# Shaping a nanobody against an MmcQ/YjbR family protein

A phenylalanine, the only aromatic residue in the site, sits among the leucines and charged side chains of a largely helical surface. Our target is this MmcQ/YjbR family DNA-binding protein from Bacillota, possibly just one domain of it, and our binder is a 118-residue nanobody.

Target sequence: MLRHRHNRKWFAVVMEVPRCKLHLEGEGTVDVLNLKCEPLMIGPLRHEPGVLPAYHMNKEHWITILLDSPFPPETIRSLLDLSFDLTR

Starting nanobody: QVQLVESGGGLVRPGGSLRLSCAASGSTSSIRSTGWYRQAPGKQRELVARILPTDLAFYADSVKGRFTISRDNAKNAVYLQMNSLKPEDTAVYYCNAIAGGRYREDYWGQGTQVTVSS

Structure prediction before any mutation:
Amino acid sequence: MLRHRHNRKWFAVVMEVPRCKLHLEGEGTVDVLNLKCEPLMIGPLRHEPGVLPAYHMNKEHWITILLDSPFPPETIRSLLDLSFDLTR
Amino acid sequence: QVQLVESGGGLVRPGGSLRLSCAASGSTSSIRSTGWYRQAPGKQRELVARILPTDLAFYADSVKGRFTISRDNAKNAVYLQMNSLKPEDTAVYYCNAIAGGRYREDYWGQGTQVTVSS
């Protein structure tokens, strides 16, 4: 979990989640990353492979990314940058 | 280091079009995303559009359907096509790049004035 030092707001949350809780096929768990996003970004992002509606976060302001997915790592860094800015 | 140079601003009538360009130089391979911001007098700087390395693009609601952000990787350039311009689009437009490896670095251009007026 990543939190701003000055206001203690979360901007990135890593979780281990059962696949069934995410409506995914198969057994066991997956590692996910929750990131805060501008509401206007949520729709386009949710159409990308490996991006799900937010798990345990406000779905209007957060997304969930499957870390074991084809979603590009460089794009994850870009989204971390934006989440950091939104929660600053 | 990354340097950003905006161009393409100017005076245009309502309903007109402009195309802004942001040319990047220096350590451009370290750029993680590029965006356009704008600031009108007495207002806070606001995000207009942002493009990610996967060409996924995001737009403020106020410009959606009228503005298009695009990238030309061969030229290290990002563009903002602005159509159906309105007086409320009047602002200084800034190019922003977020870059760096381990440590995040923000780079800004000097800005280009867009004025939409009769």

All structures and outcomes here are computed, and none has been confirmed by experiment. Each mutant is made from the running best and compared with it. Mutations are always in the nanobody, which is numbered sequentially along its chain, not by an antibody scheme.

## 1. F58→L

Is F58→L, in CDR2, bad news for binding? Yes, predicted binding suffers. Leucine keeps the position hydrophobic but gives up the ring. Neither the starting design nor the mutant docks reliably, so contacts cannot explain the loss.

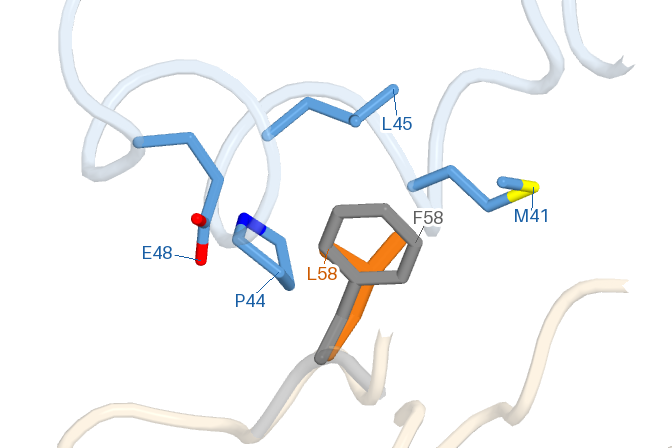
F58→L near target M41, P44 and L45, with the old binder laid onto the new pose; in close-ups, old side chains are gray, new ones orange and target residues blue. Dashes in these pictures mark polar contacts in a single prediction; the text follows the consensus of the predictions, so the two can differ.

## 2. L52→I and L56→F

Can you tell whether L52→I and L56→F, both in CDR2, damage the interface? Yes, modelled binding likely suffers. One mutation moves a branch point and the other adds a ring, but the placement remains uncertain and neither can be singled out.

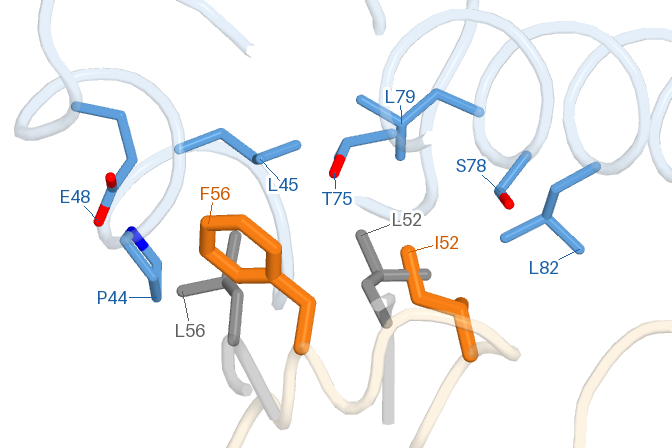
L52→I and L56→F with target L45, E48, L79 and L82.

## 3. R32→Y

Would you class R32→Y, in CDR1, as enhancing, neutral or detrimental? Detrimental to predicted affinity. Losing a positive charge could matter against a site rich in acids, though without a trustworthy pose that is only a guess.

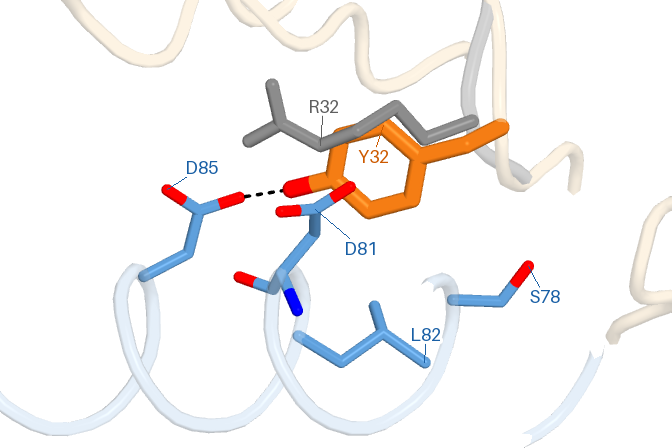
R32→Y near target S78, D81 and D85, with the old binder laid onto the new pose.

## 4. T54→S

Would T54→S, in CDR2, be a step backward? No, it is a predicted step forward, and it becomes the running best. The nanobody now docks confidently, with S54 grazing the target's E74 and T75. Such light contact hardly explains why removing a methyl group helps.

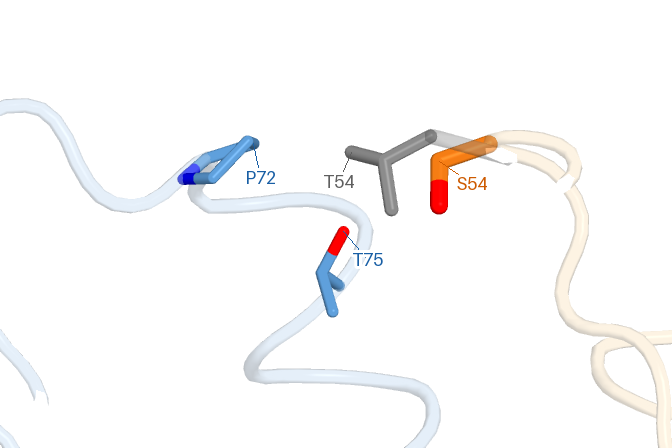
T54→S beside target P72 and T75.

## 5. D106→S

Does D106→S, in CDR3, spell trouble for binding? No, predicted binding rises, and we carry the mutation forward. The aspartate sat close to another negative charge, the target's D85. Serine hydrogen-bonds to that residue instead, probably turning a repulsion into an attraction.

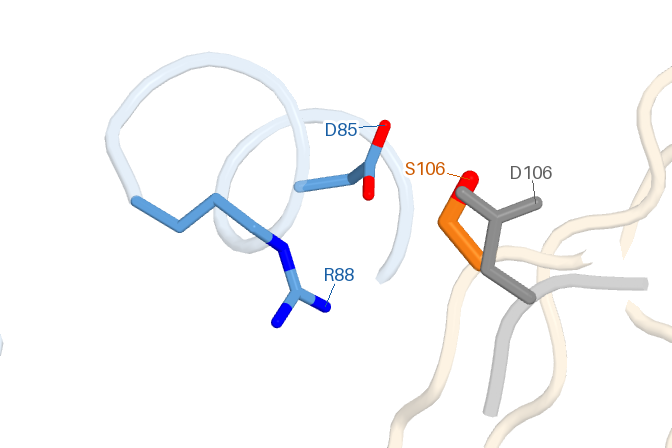
D106→S beside target D85 and R88.

## 6. I98→Y

Does I98→Y, in CDR3, harm the interface? Yes, binding is expected to weaken. Isoleucine rests against the target's D81 and D85, whereas tyrosine lies against L82 and D85 and hydrogen-bonds to the latter. The new bond may not repay the cost of fitting a larger ring and leaving D81.

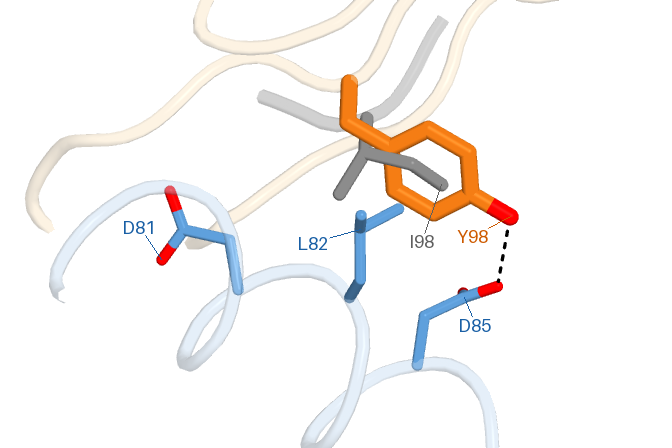
I98→Y against target D81, L82 and D85.

## 7. L56→F and F58→A

Are L56→F and F58→A, together in CDR2, enhancing, neutral or detrimental? Neutral for predicted affinity, so the running best stays. F58 covered the target's M41, P44 and L45, while L56 only skimmed L45 and E48.

In the mutant, F56 takes over that hydrophobic patch, A58 meets target L40 and M41, and the nanobody's L52 also reaches M41. One ring appears to stand in for the other.

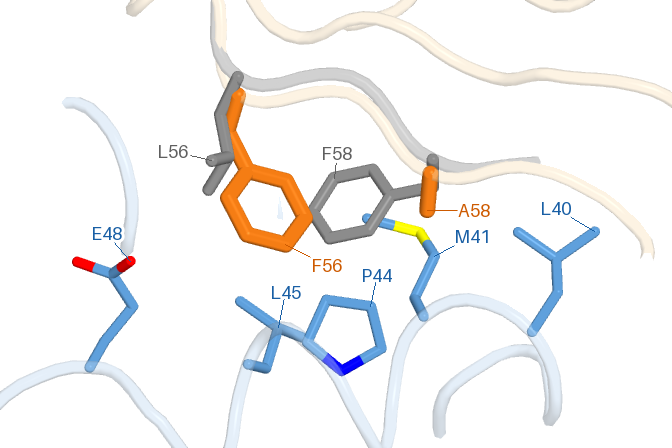
L56→F and F58→A over target L40, M41, P44 and L45.

## 8. R50→T

Does R50→T, in CDR2, set the binder back? Yes, modelled binding worsens. Arginine lies against the target's M41 and L82, a reminder that its long stem can make hydrophobic contacts. Threonine keeps M41 but seems too short to reach L82.

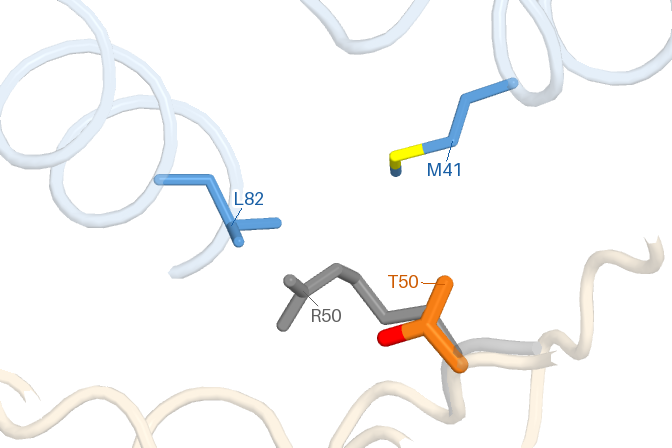
R50→T with target M41 and L82.

## 9. L52→Q and R104→F

Are L52→Q in CDR2 and R104→F in CDR3 bad news? Yes, predicted binding falls sharply, and the pose becomes unreliable. L52 lightly touched the target's T75, S78, L79 and L82. R104 formed a salt bridge with target D81, leaned on F84 and made a backbone hydrogen bond with R88. Either making position 52 polar or removing the charge at 104 could be responsible.

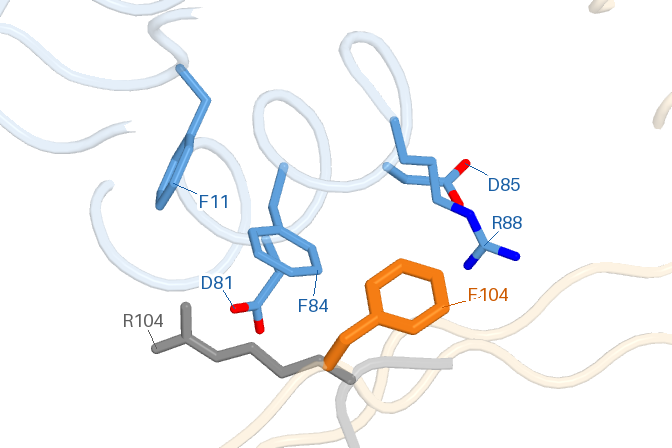
R104→F near target D81, F84 and R88.

## 10. R32→K and I98→W

Would you say R32→K in CDR1 and I98→W in CDR3 damage the interface? Yes, severely in the prediction, which no longer places the nanobody with confidence. R32 lay along the target's R77 and S78, despite R77's like charge, with a backbone hydrogen bond to S78 and a salt bridge to D81.

Lysine keeps the charge but loses arginine's flat tip, while tryptophan may crowd the spot where I98 met target D81 and D85. We cannot separate their effects.

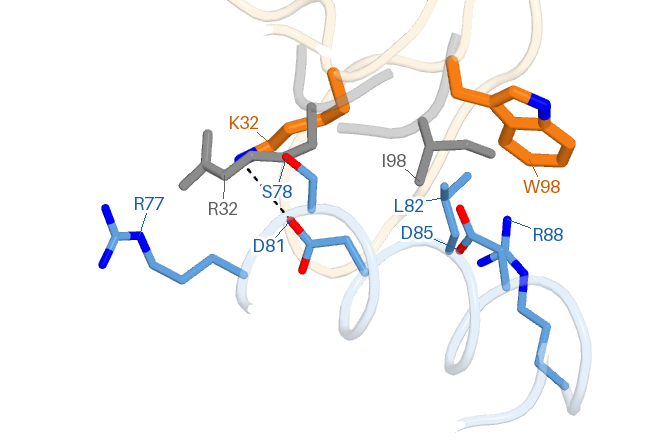
R32→K and I98→W with target R77, S78, D81 and D85.

## 11. Y59→Q

How would you class Y59→Q, in CDR2: helpful, neutral or harmful? Neutral for computed affinity, and it is not kept. Both side chains merely brush the target's L40, suggesting that little depends on this position.

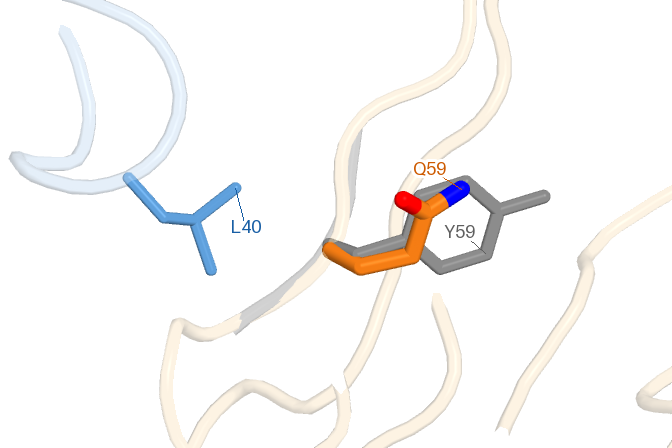
Y59→Q beside target L40.

## 12. E105→K

Would E105→K, in CDR3, be a step backward? No, predicted binding more or less stands still, and we keep the glutamate. Both residues make only glancing contact with the target's R88, which may be why reversing the charge matters so little. The nanobody's R104 loses its backbone hydrogen bond with R88 at no evident cost.

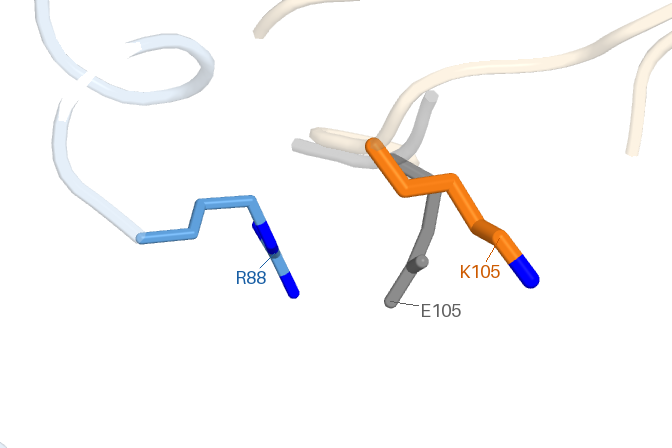
E105→K beside target R88.

## 13. L52→Y and L56→N

Is pairing L52→Y with L56→N in CDR2 bad for binding? Yes, predicted binding drops steeply, and no dependable pose remains. L52 sat lightly against target residues including L79 and L82, and L56 against L45 and E48. Added bulk at 52 or polarity at 56 might disturb the fit, but those faint contacts do not explain so large a loss.

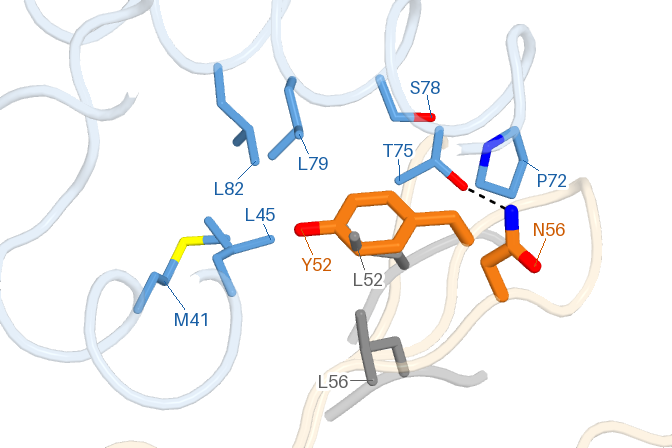
L52→Y and L56→N with target L45, L79 and L82.

## 14. P53→D and L56→M

Can you tell whether P53→D and L56→M, in CDR2, hurt the interface? No, they likely benefit modelled binding, and both join the running best. Proline only grazed the target's S78, but aspartate hydrogen-bonds to it. Flexible methionine settles against target E48, which leucine scarcely reached.

The nanobody's L52 also gains contact with target L79, while R50 lets go of M41. The credit belongs to the pair.

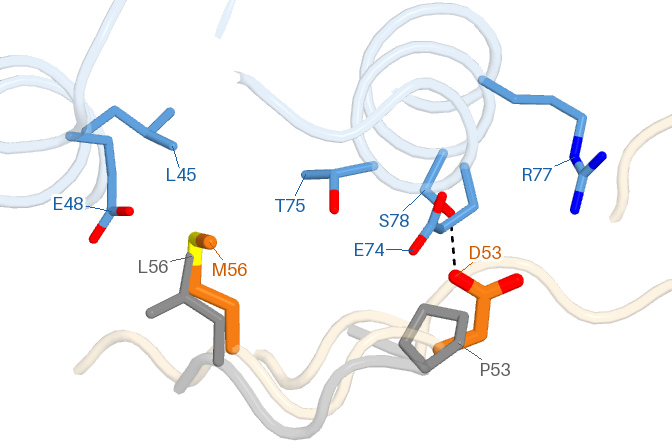
P53→D and L56→M with target E48, R77 and S78.

## 15. M56→R and R104→W

Are M56→R in CDR2 and R104→W in CDR3 enhancing, neutral or detrimental? Strongly detrimental to predicted affinity. R56 turns methionine's contact with target E48 into a salt bridge and also meets P72. W104 lies against target D81 and F84 but lacks arginine's backbone hydrogen bond with R88, and the nanobody's L52 leaves L79.

Removing a positive charge near target D81 is a plausible cause, though it is not tested alone.

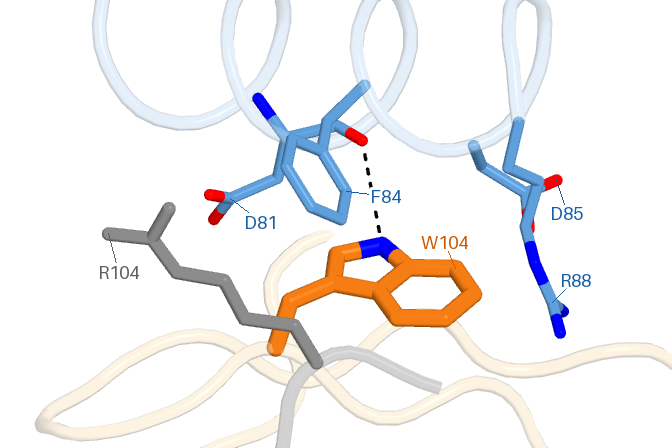
R104→W near target D81, F84 and R88.

## 16. R50→Y

Would R50→Y, in CDR2, move this binder backward? Yes, modelled binding worsens greatly. In the running best, R50 touches the target's L82 and forms a salt bridge with E38. Tyrosine keeps only L82, and the nanobody's framework residue Y37 also loses its hydrogen bond to E38. Taken with the threonine mutant, this suggests that position 50 needs both reach and positive charge.

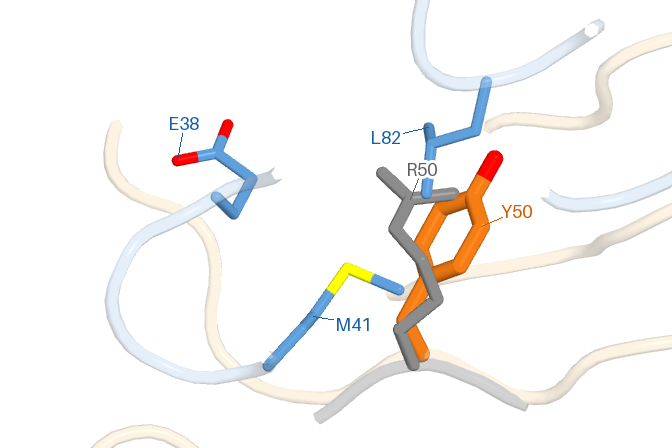
R50→Y with target E38, M41 and L82.

## 17. S54→T and E105→D

Do S54→T in CDR2 and E105→D in CDR3 mean trouble? No, predicted binding rises, giving a new running best. Restoring threonine trades a hydrogen bond with target T75 for contact with E74. D105 forms a salt bridge with target R88, which glutamate hardly touched, and the nanobody's D53 gains one with R77.

These charge pairs may outweigh the loss of the nanobody's R32 and R104 backbone hydrogen bonds and of L52's contact with target L79. Since serine won at 54 earlier, we cannot assume that threonine itself helps.

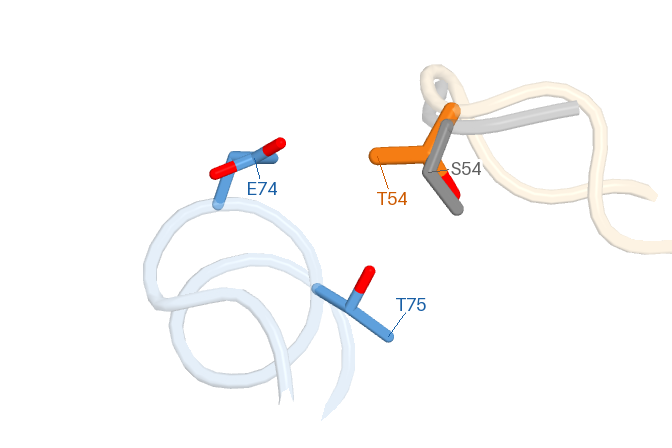
S54→T beside target E74 and T75.

## 18. R32→W and F58→T

Do you think R32→W in CDR1 and F58→T in CDR2 damage the interface? Yes, binding is expected to suffer badly, and the docking becomes uncertain. Tryptophan cannot reproduce R32's salt bridge with target D81, and threonine offers no ring to cover target M41, P44 and L45. Either loss could account for the result.

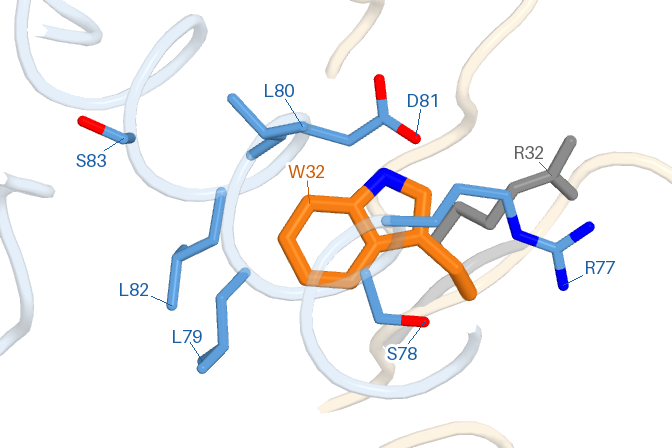
R32→W near target R77, S78 and D81, with the mutant laid onto the earlier design's pose.

## 19. T54→V and G100→R

Where do T54→V in CDR2 and G100→R in CDR3 fall: enhancing, neutral or detrimental? Heavily detrimental to computed affinity. Valine keeps contact with target E74 and adds T75, while arginine, like glycine, only skims D81.

The nanobody's R104 gains contact with target D81 and a backbone hydrogen bond with R88, but the salt bridges from D53 to target R77 and from D105 to R88 disappear. Those indirect losses may explain the drop, whichever mutation causes them.

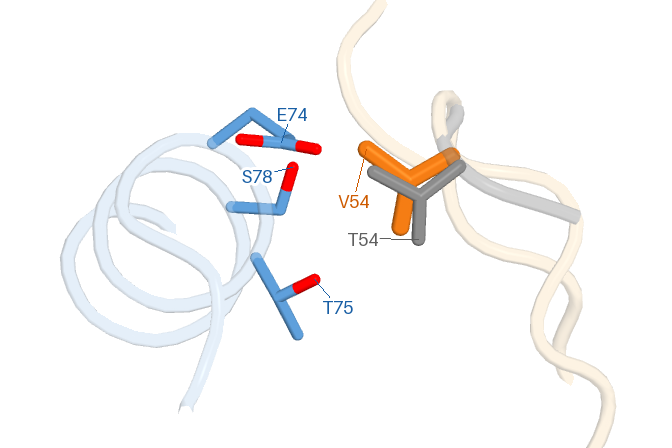
T54→V beside target E74, T75 and S78.

## What this target wants

The overall best is mutant 17, which docks confidently and is predicted to bind far better than the start. It carries P53→D, L56→M, E105→D and D106→S, with position 54 back at threonine.

Final nanobody: QVQLVESGGGLVRPGGSLRLSCAASGSTSSIRSTGWYRQAPGKQRELVARILDTDMAFYADSVKGRFTISRDNAKNAVYLQMNSLKPEDTAVYYCNAIAGGRYRDSYWGQGTQVTVSS

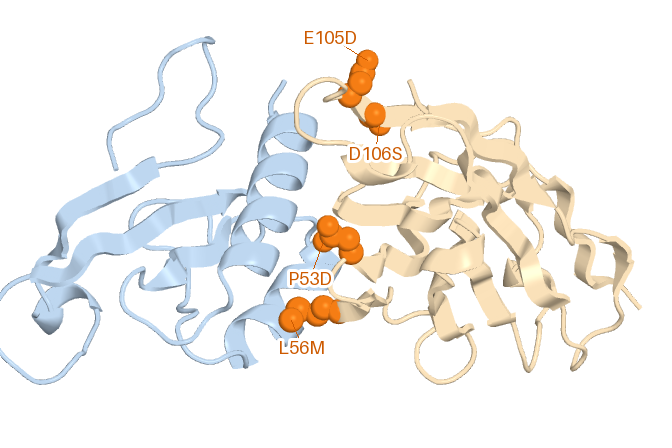
The final complex, with the target pale blue, the binder pale orange and side chains that differ from the start as orange spheres.

The predictions favor matching the site's charges. Nanobody arginines at 32 and 104 pair with target D81, and the one at 50 pairs with E38, which framework Y37 also hydrogen-bonds. Aspartates at 53 and 105 face target R77 and R88, and a small, neutral hydrogen-bond donor at 106 suits D85.

They also favor hydrophobic cover. An aromatic ring belongs over target M41, P44 and L45, supplied by the nanobody's F58 or possibly from position 56. Framework L47 meets target E38 and L40, M56 meets E48, and a compact I98 fits against D81, L82 and D85. Position 54 can take serine or threonine, depending on context.

The clearest things to avoid in the nanobody are an acid at 106, a large ring at 98 and the loss of R50. Every mutant that replaces R32, L52 or R104 also fares worse in the predictions, though most of that evidence comes from paired mutations.